The target is a carrier domain-containing protein from Streptomyces, and the sequence shown may be just one domain of it.

Target sequence: MTENTAVDTAAGTAAPHSIEAIVATLEDAIAVDRPRRDLRLTDSISQDIRLDSLALLEVLTRVEEEFGIELIDTPETYTAGTVGDLAAVIQSKVAATGADTGQAV

Its binding site spans helices and loops. The target's helices supply S53, L54, L56, L57, E58, T61, E64, E65, P75, Y78 and T79, and its loops add D52, E70, I72 and D73. The binder is a 78-residue minibinder that faces this site with helices 2, 3 and 4.

Starting binder: GNIIEAIRGLSREEKIEFLRYAKERLREARRNSRRPRLTFKDAFVEVLASEAGGRAGDEVREDAIEFLDVIFRHLLSA

Predicted structure:
Amino acid sequence: MTENTAVDTAAGTAAPHSIEAIVATLEDAIAVDRPRRDLRLTDSISQDIRLDSLALLEVLTRVEEEFGIELIDTPETYTAGTVGDLAAVIQSKVAATGADTGQAV
Amino acid sequence: GNIIEAIRGLSREEKIEFLRYAKERLREARRNSRRPRLTFKDAFVEVLASEAGGRAGDEVREDAIEFLDVIFRHLLSA
């Protein structure tokens, strides 16, 4: 029960690990080295985000570090066609991490 | 290069496992060094350069970048 909240606090939005918070994290991860842009759940990852594959890989690894989860080595990540699909995968991974071991260490 | 040709022959599962391996190398480097914020790309290039045994840096870097591009593009299947 303790300290899983430290990650939730770092999320920086109203609800911890909501789809909205996760999309905001994706937007922030993209904006690290390129112009900020708003993402919509219906945006196609391959068509609408307009990131080359290496840039997207970097974004995903930033998200992994932010939430303490595994993405680029998770097969479900690659079934996500839209931002909404990807956010759902991330949400599921965060929930699984928090439920099992959490941030108790 | 030989590395890129070998990678193109990998299955989808093997490509994902290689990314897992690279992430483990990154985590070890961060735990054991003063560079806890090393990006995945930079760490991956360093890992490949180390595995290549000190080959010319520019060639290793280009191969590493191509390797990541090919693997990730194939995984996206877009």
């Amino acid at each position: 029960m303790t300290e899983n909240t430290a990650v939730d606090t770092a999320a920086g939005t109203a609800a911890p690990h909501s789809i909205e918070a996760i999309v905001a994290t994706l937007e922030d991860a993209i904006a690290v080295d390129r112009p900020r842009r708003d993402l919509r759940l219906t945006d196609s990852i391959s068509q609408d985000i307009r990131l080359d594959s290496l840039a997207l890989l970097e974004v995903l690894t930033r998200v992994e570090e932010e939430f303490g989860i595994e993405l680029i080595d998770t097969p479900e990540t690659y079934t996500a066609g839209t931002v909404g699909d990807l956010a759902a995968v991330i949400q599921s991974k965060v929930a699984a991490t928090g439920a099992d071991t959490g941030q108790a260490v | 290069g030989n590395i890129i040709e070998a990678i193109r022959g990998l299955s989808r599962e093997e490509k994902i496992e290689f990314l897992r391996y690279a992430k483990e190398r990154l985590r070890e480097a961060r735990r054991n060094s003063r560079r806890p914020r090393l990006t995945f790309k930079d760490a991956f290039v360093e890992v490949l350069a180390s595995e290549a045994g000190g080959r010319a840096g520019d060639e290793v870097r280009e191969d590493a970048i191509e390797f990541l591009d090919v693997i990730f593009r194939h995984l996206l299947s877009a």

All structures and outcomes here are computed, not measured, so every verdict on binding is a prediction from a modeled interface. Each round makes replacements in the current lead, the best binder so far.

Does R30L+L75A reduce the binder's affinity for the target?

Yes, the predicted drop is large. In the starting binder, R30 on helix 2 forms a salt bridge with target E65, and L75 on helix 4 rests against target Y78. Leucine cannot pair charges and alanine has little reach, so either replacement could be costly. The variant has no reliable placement on the target and is set aside.

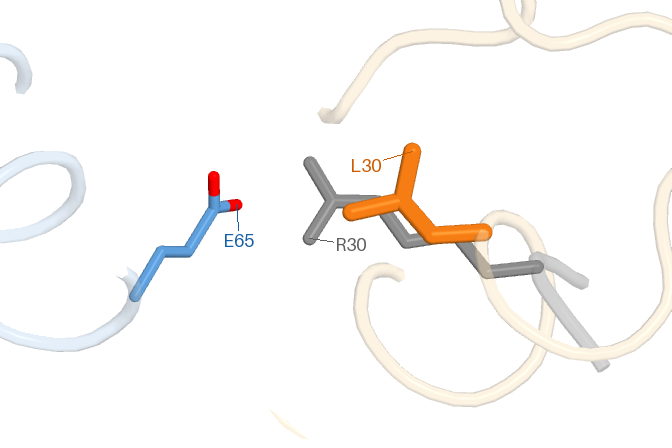
R30L near target E65, with the variant laid onto the earlier pose; close-ups show the old side chain in gray, the new one in orange and target residues in blue. Here and below, any dashes link polar atoms that lie close in one sampled model; the text follows the consensus of the predictions, so the two can differ.

Were the binder to carry R12M, how would it fare against the current lead?

Likely on par. Binder R12, on helix 2, only grazes target Y78. Methionine, flexible and nonpolar, settles against that ring, but the added contact brings no clear predicted gain, and R12 stays.

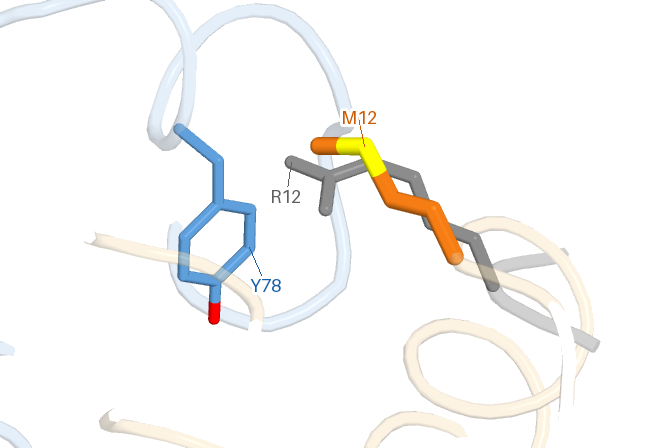
R12M beside target Y78.

I need a binder at least as good as the current lead. Does K41E clear that bar?

Yes, it roughly matches it in the prediction. Binder K41, on helix 3, lies against target L54, whereas glutamate only brushes target E58. Binder K23 also stops packing against target E64. These contacts appear to matter little, but with nothing gained the lead is unchanged.

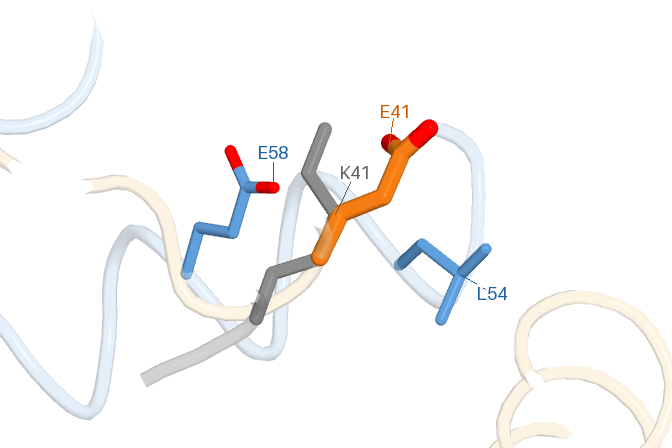
K41E with target L54 and E58.

Compare R20K+L76R with the current lead: which binds more tightly?

The variant is predicted to. On binder helix 2, R20 simply leans on target D73, while lysine forms a salt bridge with it. On helix 4, L76 hardly reaches target L56 and Y78, while the longer arginine packs against Y78. Binder I16 loses its own contact with that tyrosine. Either replacement could explain the gain, and both are carried forward in the new lead.

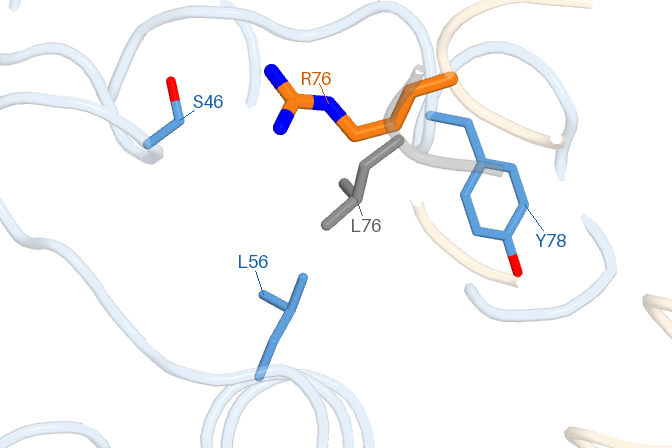
L76R with target S46, L56 and Y78.

Where does R30A+D69Y stand relative to the current lead?

Far behind in predicted binding. Binder R30 pairs with target E65, although it also sits near the like-charged target R62. Binder D69, on helix 4, hydrogen-bonds to target S53. Alanine removes the charge, and tyrosine puts a bulky ring where a short polar group fits. No dependable complex emerges, and the two effects cannot be separated.

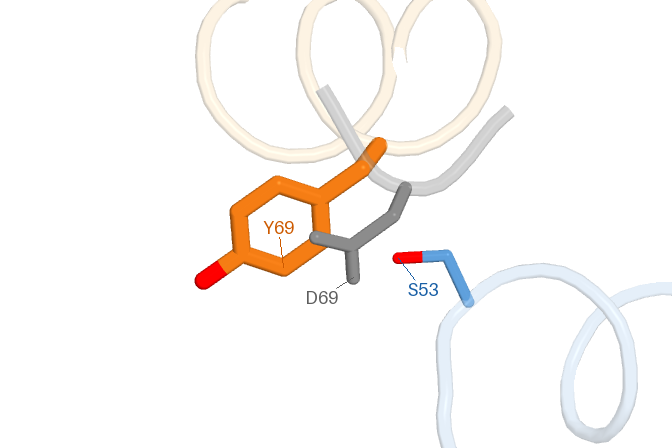
D69Y near target S53.

Is the effect of R27G+F40W on affinity enhancing, neutral or detrimental?

Detrimental, by prediction. Binder R27, on helix 2, packs and pairs with target E65, while glycine keeps no steady contact and may loosen the helix. Binder F40, on helix 3, lies across target L54, L57, E58 and T61, with a backbone hydrogen bond to E58.

Tryptophan gives up L54 and that bond but hydrogen-bonds to target T61 and the backbone of L57. Binder L68 also gains contact with target S53 and L57. The new contacts evidently do not cover the losses, and the pair is dropped.

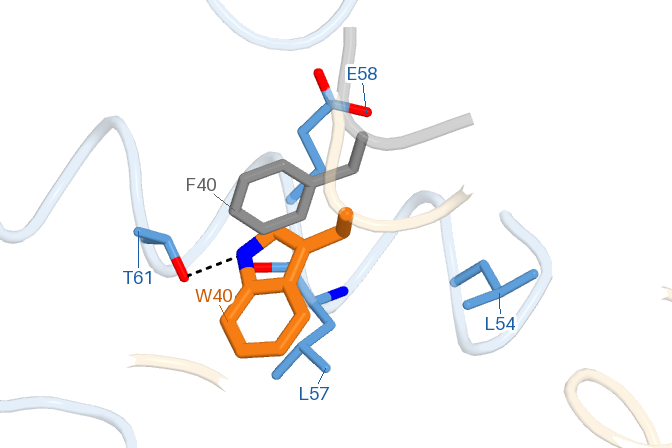
F40W among target L54, L57, E58 and T61.

Does R30E weaken binding?

Yes, it is predicted to. Binder position 30 no longer holds a positive charge near target R62, but its salt bridge with target E65 becomes a meeting of negative charges. This lone replacement suggests that complementing the acid matters more than avoiding the arginine. R30 stays.

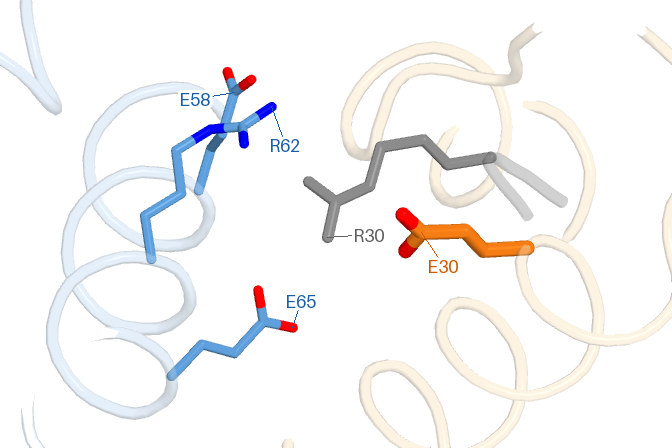
R30E with target E58, R62 and E65.

How would a binder carrying F40G+D69L fare against the current lead?

Likely far worse. Glycine removes the binder ring that covers target L54, L57, E58 and T61, and leucine's side chain cannot hydrogen-bond to target S53 as binder D69 does. The model finds no convincing way to dock the variant, and either loss might be responsible.

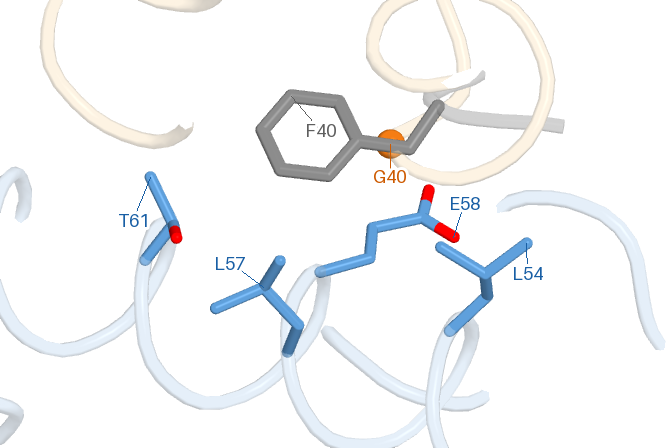
F40G with target L54, L57, E58 and T61.

Is K41Y at least as good as the current lead?

Yes, the two are predicted to be about equal. Tyrosine lies against target L54 much as lysine does, while neighboring binder F40 loses touch with target T61. Having accepted both an acid and a ring, binder position 41 looks tolerant. The lead keeps K41.

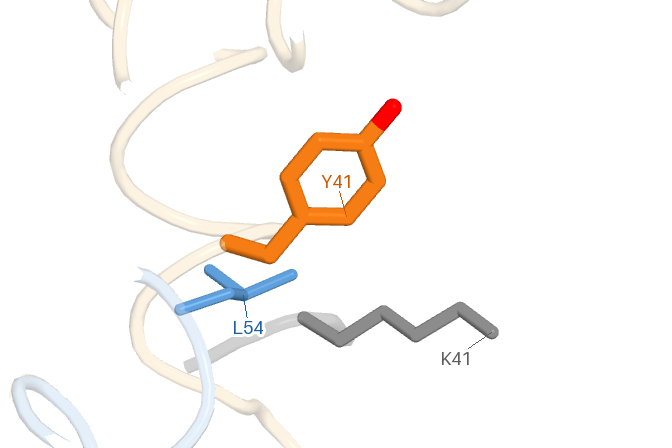
K41Y beside target L54, with the old binder laid onto the new pose.

Which binds more tightly, F40L+D69E or the current lead?

The lead, by a wide predicted margin. Both replacements look mild. Leucine keeps binder position 40 nonpolar, though without a flat ring to spread over target L57 and its neighbors. Glutamate keeps the charge at binder position 69 but reaches farther, which may spoil the hydrogen bond to target S53. The variant has no trustworthy pose to tell these explanations apart.

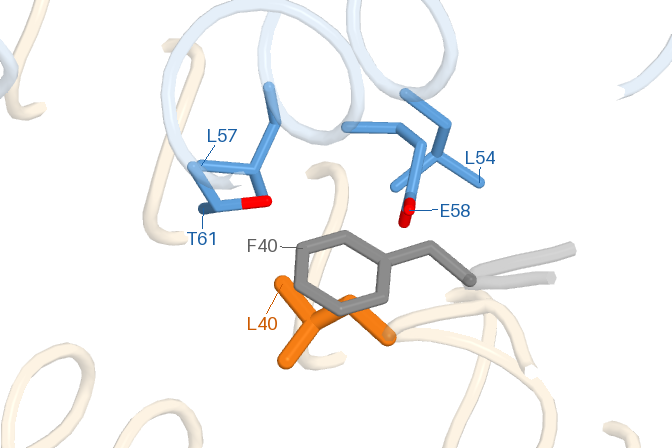
F40L with target L54, L57, E58 and T61.

Would you tell me where D69T+L75M stands against the current lead?

Far behind, according to the model. Threonine can hydrogen-bond, but it is shorter than binder D69 and uncharged, so it may miss target S53. Methionine is nonpolar like binder L75 but may sit differently on target Y78. With no credible complex to inspect, both ideas remain inferences.

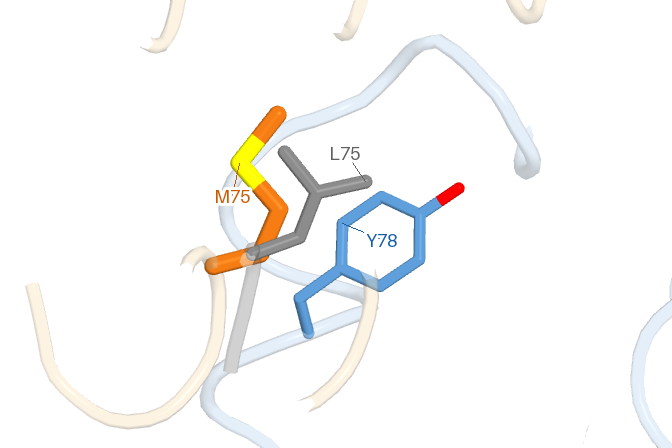
L75M near target Y78.

How would you classify R27K+L75I: enhancing, neutral or detrimental?

Strongly detrimental in the prediction. Lysine retains the charge that binder R27 offers target E65, and isoleucine matches the size of binder L75, which rests on target Y78. Even so, the variant cannot be placed with confidence. The lead's contacts do not explain so large a loss, though side-chain shape may matter at one or both positions.

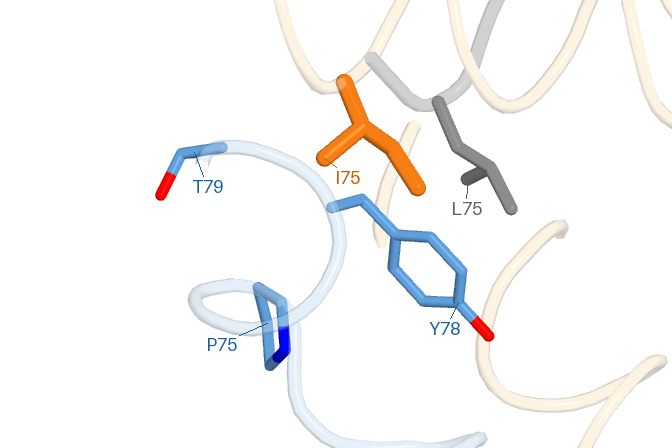
L75I with target P75, Y78 and T79.

Does R30Y lower affinity for the target?

Yes, predicted affinity falls. The salt bridge from binder R30 to target E65 disappears, tyrosine finds no lasting partner, and binder F40 slips off target T61. Since a neutral ring loses ground just as an acid does, arginine's attraction to the target probably contributes here. R30 is retained.

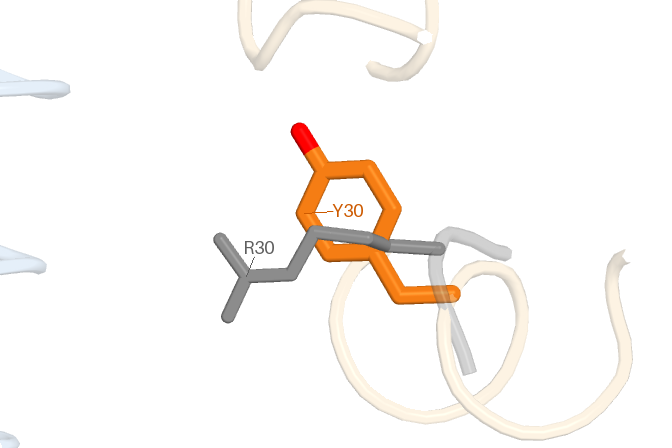
R30Y, with the old binder laid onto the new pose and no target residue close enough to draw.

Were the binder to carry L19K+K23R, how would it compare with the current lead?

Likely much worse. Both positions lie on binder helix 2. L19 sits at the fringe of target L57, I72 and Y78, largely nonpolar surroundings where a charge may be unwelcome. K23 packs against target T61 and I72 and forms salt bridges with target E64 and E70, an arrangement that arginine's broader tip might disturb. The modeled position of the variant is too uncertain to show which matters.

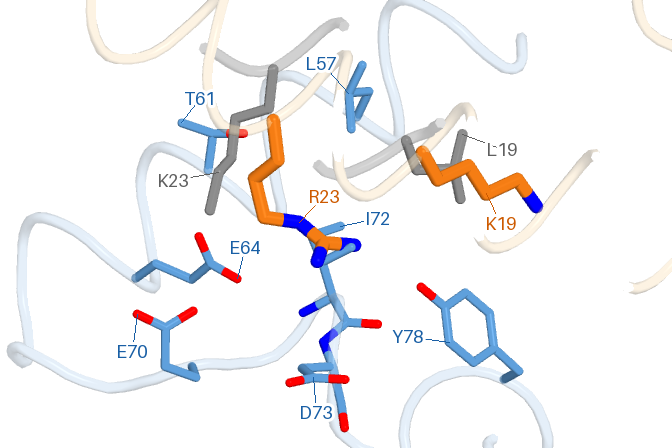
L19K+K23R with target L57, T61, E64, E70, I72, D73 and Y78, the variant laid onto the earlier pose.

I want to match the current lead at the least. Does F40Y+I65Q manage that?

Yes, and it is predicted to surpass it. The binder shifts on the target. Tyrosine at binder position 40 keeps the backbone hydrogen bond to target E58 and the packing on E58 and T61, but trades L54 and L57 for R62 and E65. On binder helix 4, I65 has no steady partner, whereas glutamine packs against target D52 and L54 and hydrogen-bonds to the L54 backbone.

Binder T39 now touches target E58, and binder K41 gains a salt bridge with target D33 and a backbone hydrogen bond to E58. Both new side chains add polar groups that may suit the edge of the site. Neither can be credited alone, and the pair becomes part of the lead.

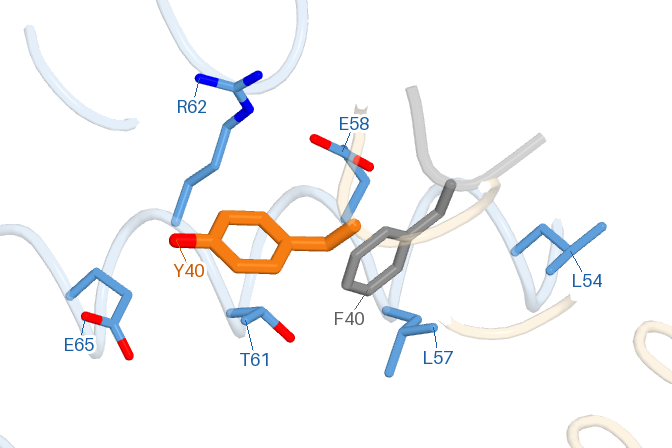
F40Y with target L54, L57, E58, T61, R62 and E65.

Compare K23E+D69R with the current lead: which is the tighter binder?

The lead is predicted to be much tighter. Binder K23 now pairs with target E64 and D73 and rests on target I72, so glutamate would put an acid among acids. Arginine replaces binder D69, the short partner of target S53, with a long side chain of opposite charge. Either reversal could explain why no reliable pose is found.

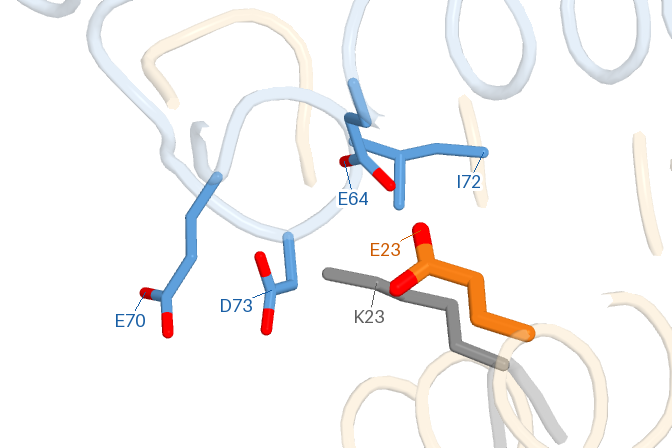
K23E with target E64, E70, I72 and D73, the variant laid onto the earlier pose.

Where does L68A stand relative to the current lead?

Ahead in predicted binding. Binder L68, on helix 4, presses against target S53, L54 and L57, while alanine touches only L54. The pose shifts, bringing binder L19 onto target L57 and Y78 and binder I16 onto target D73.

Binder R30 also moves clear of the like-charged target R62, although binder T39 loses contact with target E58 and binder Y40 with R62. The smaller side chain plausibly lets the binder seat itself better, and the replacement is kept.

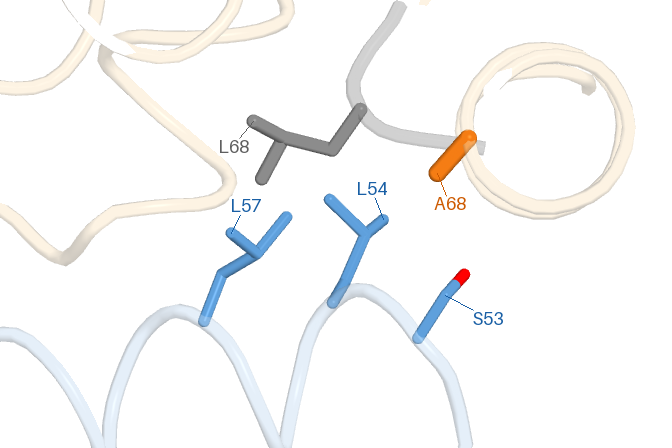
L68A with target S53, L54 and L57.

The best design overall carries R20K+F40Y+I65Q+L68A+L76R. It is predicted to bind far better than the starting binder, with a confidently modeled interface.

Final binder: GNIIEAIRGLSREEKIEFLKYAKERLREARRNSRRPRLTYKDAFVEVLASEAGGRAGDEVREDAQEFADVIFRHLRSA

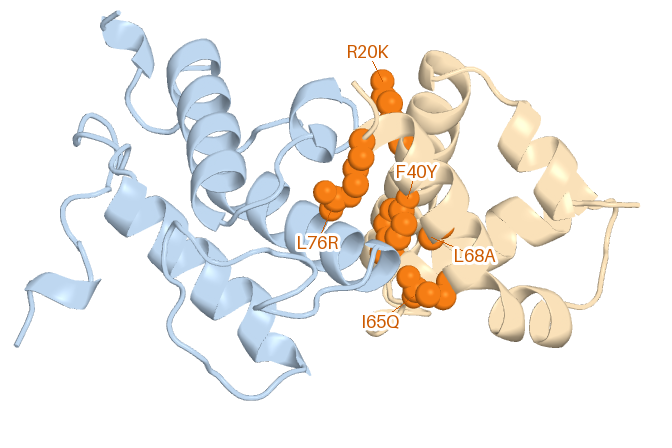
The whole final complex, with the target in pale blue, the binder in pale orange and the side chains that differ from the start as orange spheres.

What does this target want from a binder?

The predictions favor nonpolar cover for its leucines and tyrosine. In the final model, binder F72 spans target S53, L56, L57 and Y78, joined by binder L19 on L57 and Y78 and binder L75 on Y78. Binder Y40 lies over target L54, L57 and E58, and binder F44 also meets L54. A small alanine at binder position 68 is favored over leucine.

They also favor positive side chains on helix 2, facing the target's acids. Binder K23 and R27 finish paired with target E64 and E70, and binder R30 with target E58, while binder I16 and K20 rest on target D73. Target S53 has polar partners in binder D69 and Q65. Binder positions 12 and 41 look forgiving.

The clearest thing to avoid is an acid or a neutral ring in place of binder R30. Every variant that changes binder L19, K23, R27, D69 or L75, or strips the ring from position 40, is also predicted to bind worse. Those replacements all come in pairs, so the predictions favor keeping these features without showing that each is essential.